# Fitting a helical minibinder to acylneuraminate cytidylyltransferase

A surface that mixes nonpolar and charged groups poses a chemical problem: covering the former releases water favorably, whereas covering the latter is costly unless they find new partners. One such site lay on the target, acylneuraminate cytidylyltransferase from the Parcubacteria group. All structures and outcomes described here were computed rather than observed in experiments.

Target sequence: MRTVAIIQARVGSVRLPGKILKPLLGEPVLARMLERVKRAKKLDMIVVATTDRPEDDATAELAKKCGVQVFRGSEQDVLDRFYRAATEAHADTVVRLTGDCVLHDPQVIDEVVERFFGKKLDYTSTPANYPEGLDTEVFSFFALEEAASKATMPSEREHVTLYIRNHPERFTSEPWQEGGGDNSRMHWSVDTQADFDFVTKIFEQLYPINQSFTKDDVLVLLARHPELLDIHNVGTGYEGLAKSLEEDEKFRKHHE

Starting binder sequence: QSIIEAIIEAIEPLIEKLLAALDEVDDDDDDGDARRRRRNLATAIISLPQLKRALQKRQQQQQ

Predicted complex (target, then binder):
């Protein structure tokens, strides 16, 4: 049984061009992410799946320098690129990671892989209550192969696992939550310059102290320095609860 | 004092108590229970300022 992490990474980005090559404490974002992913214990191989376009020669070169395998394929048909990369790697199980999630956590990766095998699933992913930006999806090569063969919608070809997730009658899947609070409102992936600035600040605070810092270390940092969340100004996530409490108070005053 | 105002006023003292509790959880202990306690405390501490902001914003929109 061979478990292969496939990381989709390309230089082309609409909102932040070249983001995977931007220096993060002196090394490209992709290199920092691979450093973290390499610490996962449940992966047999790591492949960077990039495009055939000349601009991704830099992506391929960087991945090789980081000591991981490289696959080059279609820019547009990301599902085909994943399928062909997995086929070449002789994967039985695929772990999908994305190049904009520089904070990928090897303990989270291992946790999702362990769940996939322990529950004997065709698909599972990061617990629903984890921050966005740790996105780890684990699925069988069988599921990937069927998706590559049968998916026809552009969204399914772009988002790799959408076909699998849309066919629970064919693929055993079990969404889950890990115990503890809900951090799903957080945005730890890098889509914009503000996101990059946020992640840079996290690395500046944690990386010199512990190069192997975890999701929980980031949460503790944010607990002690909540002003860091203002760097990229995402919503609070409590707007609905605040409205409900306001409505309860109006109801109470009406019935006094 | 409205219940919303009481909640807003209670948030900062609660953050201080939770930060103190977080300082007492020793990360030298690598077992899953200590890690879970750190995570849960951190999550609560992060959420309280966000809740406070949302409640305050709601009150401002009422005016």
């Amino acid at each position: 049984m061979r478990t292969v992490a496939i990381i989709q990474a390309r230089v082309g980005s609409v909102r932040l061009p070249g983001k995977i090559l931007k220096p993060l404490l002196g090394e490209p974002v992709l290199a920092r992410m691979l450093e973290r992913v390499k610490r996962a214990k449940k992966l047999d191989m790591i492949v960077v799946a990039t495009t055939d376009r000349p601009e991704d020669d830099a992506t391929a070169e960087l991945a090789k320098k980081c000591g991981v395998q490289v696959f080059r394929g279609s820019e547009q048909d990301v599902l085909d690129r994943f399928y062909r990369a997995a086929t070449e790697a002789h994967a039985d199980t695929v772990v999908r990671l994305t190049g904009d999630c520089v904070l990928h956590d090897p303990q989270v990766i291992d946790e999702v892989v362990e769940r996939f095998f322990g529950k004997k699933l065709d698909y599972t992913s990061t617990p629903a209550n984890y921050p966005e930006g740790l996105d780890t999806e684990v699925f069988s090569f069988f599921a990937l192969e069927e998706a590559a063969s049968k998916a026809t919608m552009p969204s399914e070809r772009e988002h790799v696992t959408l076909y699998i997730r849309n066919h629970p009658e064919r693929f055993t899947s079990e969404p889950w939550q890990e115990g503890g609070g809900d951090n799903s409102r957080m945005h730890w992936s890098v889509d914009t310059q503000a996101d990059f600035d946020f992640v840079t600040k996290i690395f500046e605070q944690l990386y010199p102290i512990n190069q192997s810092f975890t999701k929980d270390d980031v949460l503790v940092l944010l607990a002690r320095h909540p002003e860091l969340l203002d760097i990229h100004n995402v919503g609070t996530g409590y707007e609905g609860l605040a409205k409900s409490l306001e409505e309860d108070e109006k109801f109470r005053k009406h019935h006094e | 004092q409205s219940i919303i105002e009481a909640i807003i006023e209670a948030i900062e003292p609660l953050i201080e108590k939770l930060l103190a509790a977080l300082d007492e959880v020793d990360d030298d202990d690598d077992d899953g229970d200590a890690r879970r306690r750190r995570r849960n405390l951190a999550t609560a501490i992060i959420s309280l300022p966000q809740l406070k902001r949302a409640l305050q914003k709601r009150q401002q929109q009422q005016q």

The 63-residue binder met the target with two helices, the second supplying most contacts. Each mutant was made from, and compared with, the incumbent, the best design so far. Residues numbered above 63 belong to the target, and all others named here belong to the binder.

## 1. Arg38Glu

Arg38, in the binder's second helix, formed a salt bridge with target Asp217. Reversing its charge made binding less likely, by the model, and the substitution was dropped. The mutant could not be placed reliably, perhaps because the new carboxylate was repelled by Asp217.

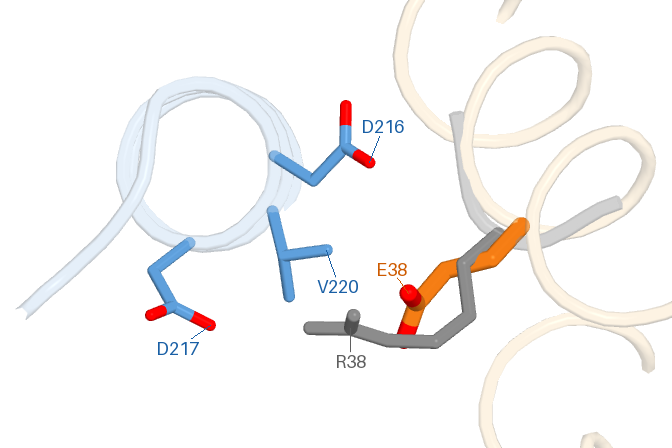
Arg38Glu is shown with the old side chain gray, the new one orange, and target Asp216, Asp217 and Val220 blue. Here and below, any dashes link polar atoms that lie close in one sampled model; the text follows the consensus of the predictions, so the two can differ.

## 2. Gln50Tyr + Arg53Lys

Gln50 hydrogen-bonded to target Arg185 and lay against Thr236 and Tyr238, while Arg53 paired with Asp230. The model judged this mutant less likely to bind, so the incumbent stayed. No dependable complex emerged. Since lysine preserved the charge, crowding by tyrosine was a plausible cause, though neither substitution was tested alone.

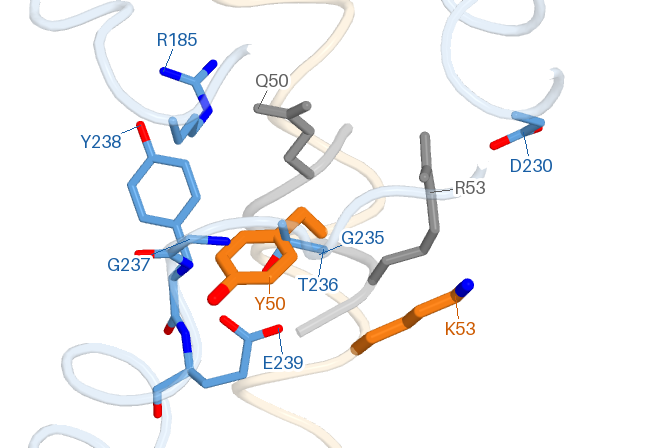
Gln50Tyr + Arg53Lys is overlaid on the incumbent's pose near target Arg185, Asp230, Thr236 and Tyr238.

## 3. Leu51Met

Leu51 rested against target Tyr238. With methionine there, the predicted likelihood of binding was about the same, and leucine was retained. Methionine touched the same tyrosine, suggesting that either nonpolar side chain could serve.

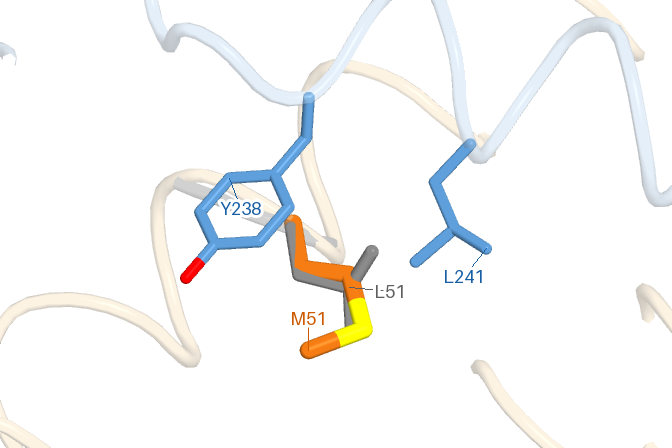
Leu51Met is shown beside target Tyr238 and Leu241.

## 4. Arg38Leu + Leu51Trp

These substitutions replaced the arginine paired with target Asp217 and the leucine touching Tyr238. The mutant was less likely to bind, by the model, and was discarded. Its position on the target was uncertain. Tryptophan may have been too bulky, but its effect could not be separated from that of Leu38.

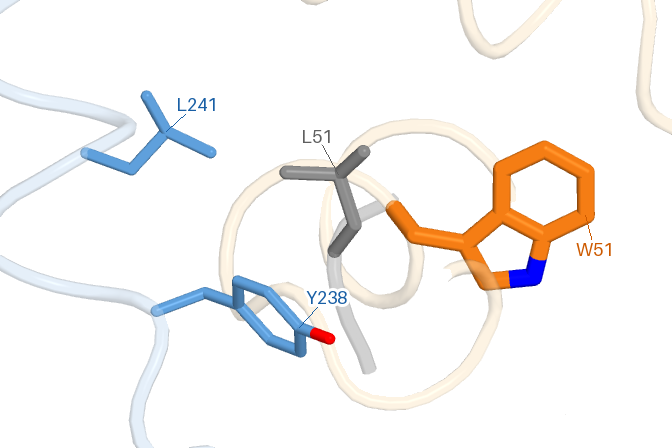
Leu51Trp is superimposed on the incumbent's pose beside target Tyr238 and Leu241.

## 5. Arg35Ile + Leu55Asp

In the second helix, Arg35 only grazed target Asp216, whereas Leu55 sat against Ala242. Binding became less likely in the model, and neither substitution was kept. There was no trustworthy arrangement to inspect. One possible cause was the cost of stripping water from aspartate beside a nonpolar alanine, although Ile35 may also have contributed.

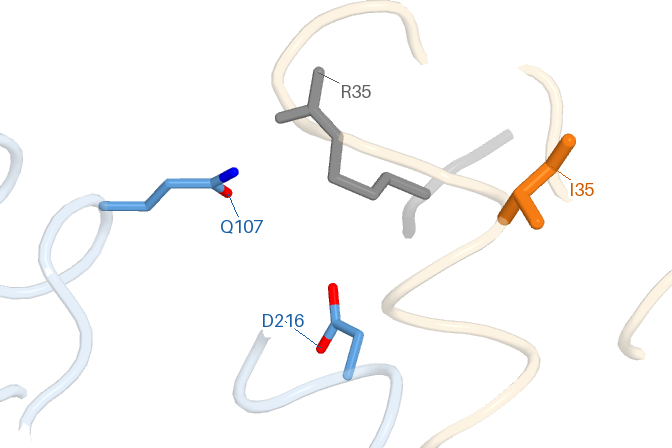
Arg35Ile is overlaid on the incumbent's pose with target Gln107 and Asp216.

## 6. Leu19Gln

Leu19, in the first helix, leaned on target Arg224. The model found the mutant about as likely to bind as the incumbent, which stood. Gln19 hydrogen-bonded to the backbone of target Ala223, and binder Pro49 gained contact with Pro226. The new interactions apparently just compensated for the lost packing.

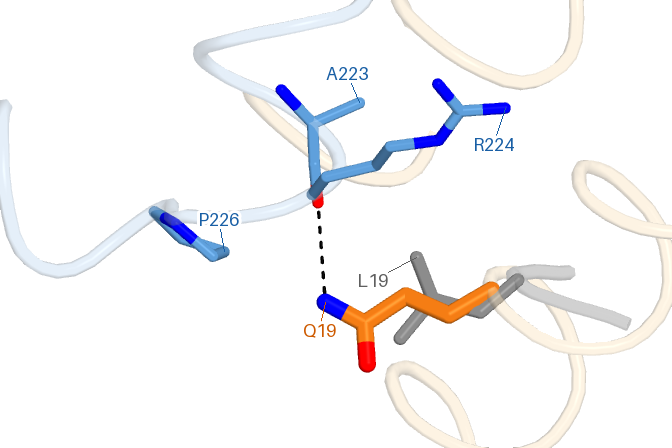
Leu19Gln is shown with target Ala223, Arg224 and Pro226.

## 7. Arg38Ala + Gln62Leu

Arg38 bridged to target Asp217, and Gln62, near the binder's C terminus, touched and hydrogen-bonded to Glu246. This mutant was more likely to bind, by the model, and became the incumbent.

Ala38 merely brushed target Val220, Leu62 remained against Glu246, and the salt bridge from binder Arg53 to Asp230 disappeared. The original bridge at position 38 was thus dispensable here. Alanine and leucine both favor helices and may have steadied this one, but neither could be credited individually.

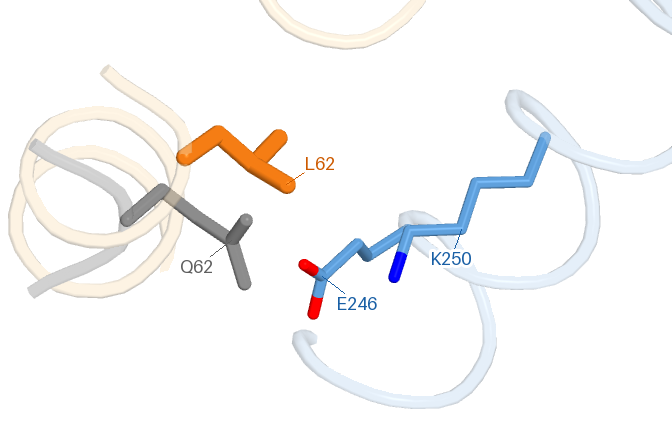
Gln62Leu is shown beside target Glu246 and Lys250.

## 8. Pro49Tyr

Pro49 lay within the second helix and had no persistent target contact. Tyrosine made the binder far more likely to bind, according to the model, and was carried forward.

Tyr49 packed against target Pro226 and hydrogen-bonded to Asp230. Nearby, binder Gln50 reached Leu229, and Arg53 regained its bridge to Asp230. The benefit probably had two sources: tyrosine offered a ring and a hydroxyl to neighboring nonpolar and charged groups, and it restored the backbone NH that proline cannot supply to a helix.

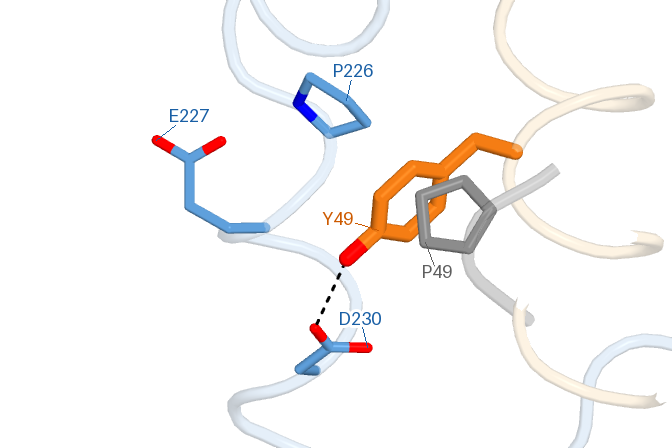
Pro49Tyr is shown with target Pro226, Glu227 and Asp230.

## 9. Leu19Gln + Ser47Asn + Arg53Lys

Leu19 touched target Arg224, Ser47 scarcely reached Asp182 and Tyr238, and Arg53 paired with Asp230. The model rated the triple mutant more likely to bind, and all three substitutions were kept.

Gln19 again hydrogen-bonded to the Ala223 backbone. Asn47 bonded to the Asp182 backbone and lay against Tyr238, while Lys53 preserved the salt bridge and Gln50 lost contact with Leu229. Because Leu19Gln alone had been neutral earlier, asparagine's longer reach was an attractive explanation, though an unproven one.

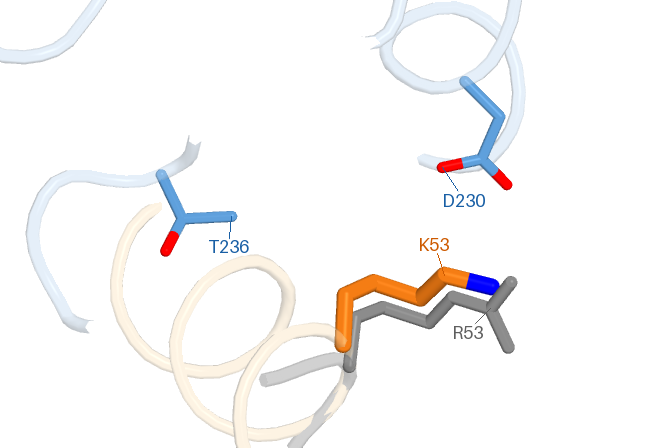
Arg53Lys is shown beside target Asp230 and Thr236.

## 10. Gln1Met

Gln1, at the binder's N terminus, made no lasting contact with the target. Its replacement left the modelled likelihood of binding essentially unchanged and was not adopted. Although the backbone of binder Ile3 gained a hydrogen bond to Glu249, methionine itself found no partner, which probably explained the result.

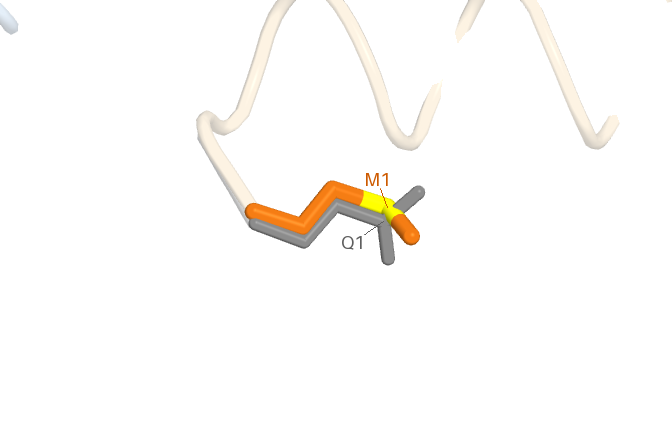
Gln1Met is shown with no target residue close enough to draw.

## 11. Gln50Leu + Arg58Ala

Gln50 lay against target Thr236 and Tyr238; Arg58 touched Ala242 and Lys243 and formed a salt bridge with Glu246. By the model, the pair made binding more likely, giving a new incumbent.

Leu50 kept both neighbors and added Leu229, while Ala58 retained only Ala242. Elsewhere, binder Asn47 hydrogen-bonded to Arg185, Ala54 met Thr236, and Gln61 met Glu246. Leucine plausibly suited this partly nonpolar patch without tyrosine's bulk, although the smaller residue at position 58 may also have let the helix settle.

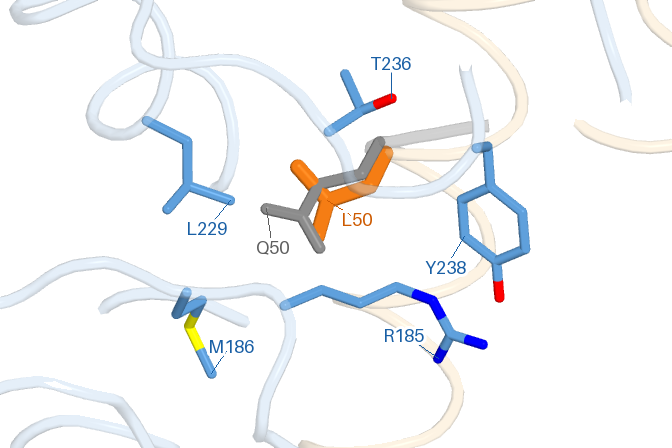
Gln50Leu is shown among target Arg185, Met186, Leu229, Thr236 and Tyr238.

## 12. Leu51Met

Leu51 still contacted target Tyr238, now with Leu50 beside it. The mutant was neither clearly more nor less likely to bind in the model, so leucine remained. Met51 additionally reached Leu241, and binder Asn47 hydrogen-bonded to Tyr238. Ala54, however, lost Thr236 and Gln61 lost Glu246, possibly cancelling those gains.

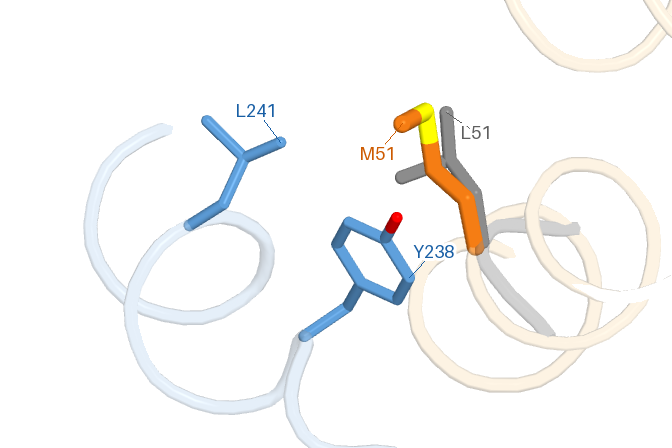
Leu51Met is shown near target Tyr238 and Leu241.

## 13. Glu24Ala + Asn40Asp

Glu24, in the first helix, had no regular target partner, and Asn40, in the second, skimmed Gly180 and Gly181. The computed prospect of binding hardly moved, and the incumbent stood. Both new residues stayed peripheral. Binder Arg39 lost its bridge to Asp216 but also escaped the like charge of Lys215, perhaps an even exchange.

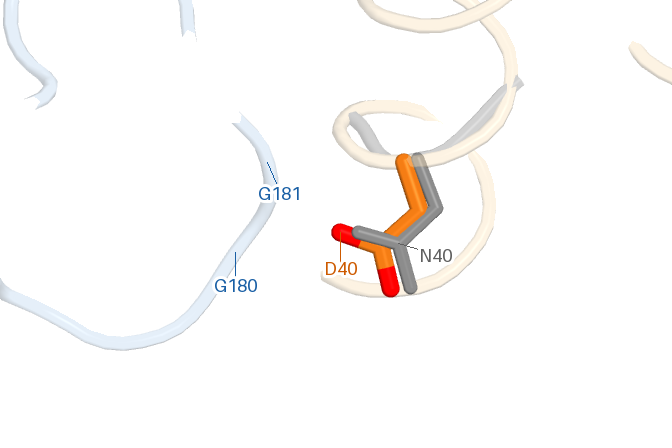
Asn40Asp is shown beside target Gly180 and Gly181.

## 14. Leu51Met + Gln59Asn

Leu51 adjoined target Tyr238, whereas Gln59 lacked a stable contact. Binding was predicted to be about as likely as before, and neither substitution was retained. Met51 stayed on Tyr238 and Asn59 remained unengaged. A hydrogen bond from binder Asn47 to Tyr238 may have offset the lost contact between Ala54 and Thr236.

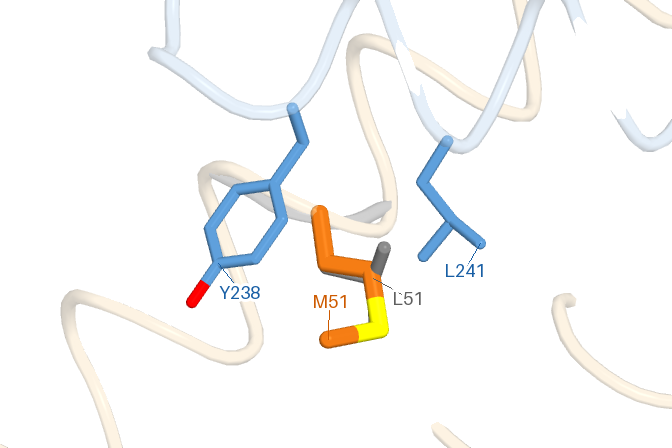
Leu51Met from this pair is shown with target Tyr238 and Leu241.

## 15. Leu51Met + Gln61Arg

Leu51 touched target Tyr238, and Gln61 rested on Glu246. The model gave this mutant much the same likelihood of binding, leaving the incumbent in place. Met51 added Leu241, and Arg61 formed a salt bridge with Glu246. Binder Asn47 and Lys57 gained hydrogen bonds to Tyr238 and Asn233, respectively. These added contacts did not explain the lack of improvement.

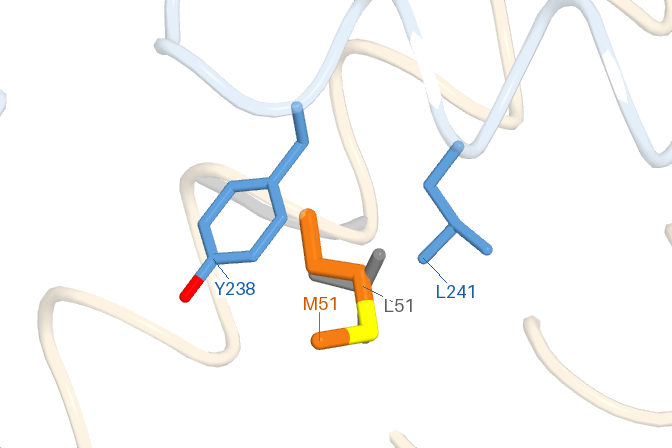
Leu51Met is shown alongside target Tyr238 and Leu241.

## The resulting design and the target's preferences

Mutant 11 was the best overall and, by the model, far more likely to bind than the starting design. It carried Leu19Gln + Arg38Ala + Ser47Asn + Pro49Tyr + Gln50Leu + Arg53Lys + Arg58Ala + Gln62Leu, and its interface was predicted with confidence.

Final binder sequence: QSIIEAIIEAIEPLIEKLQAALDEVDDDDDDGDARRRARNLATAIINLYLLKKALQKAQQQLQ

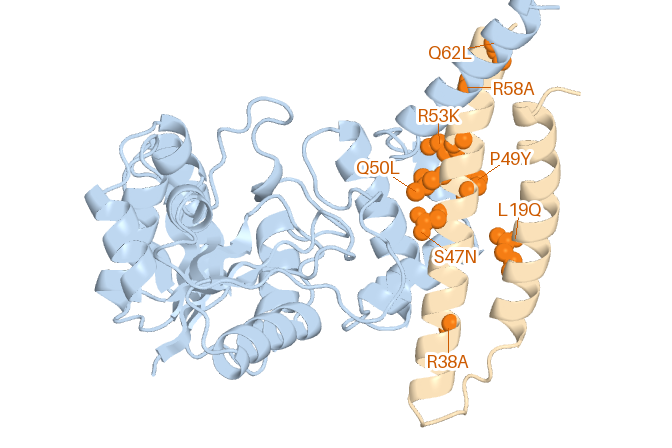
The final complex is shown with the target pale blue, the binder pale orange, and side chains that differ from the start as orange spheres.

The predictions favored a largely nonpolar face on the binder's second helix. Ala42, Ile45 and Ile46, which were never varied, together covered target Met186, Leu219, Val220, Leu222 and Ala223. Leu50 and either leucine or methionine at position 51 extended that face over Tyr238. The clearest single preference was for tyrosine over proline at position 49, against target Pro226 and Asp230.

Around this core, the favored combinations offered amides at positions 19 and 47 to the target backbone and a positive charge at 53 to Asp230, with alanines at 38 and 58 and leucine at 62. Extra salt bridges did not reliably raise the predicted likelihood of binding. The predictions argued against glutamate at position 38 and, less certainly because they were tested only in pairs, against large aromatic residues at 50 or 51 and aspartate at 55.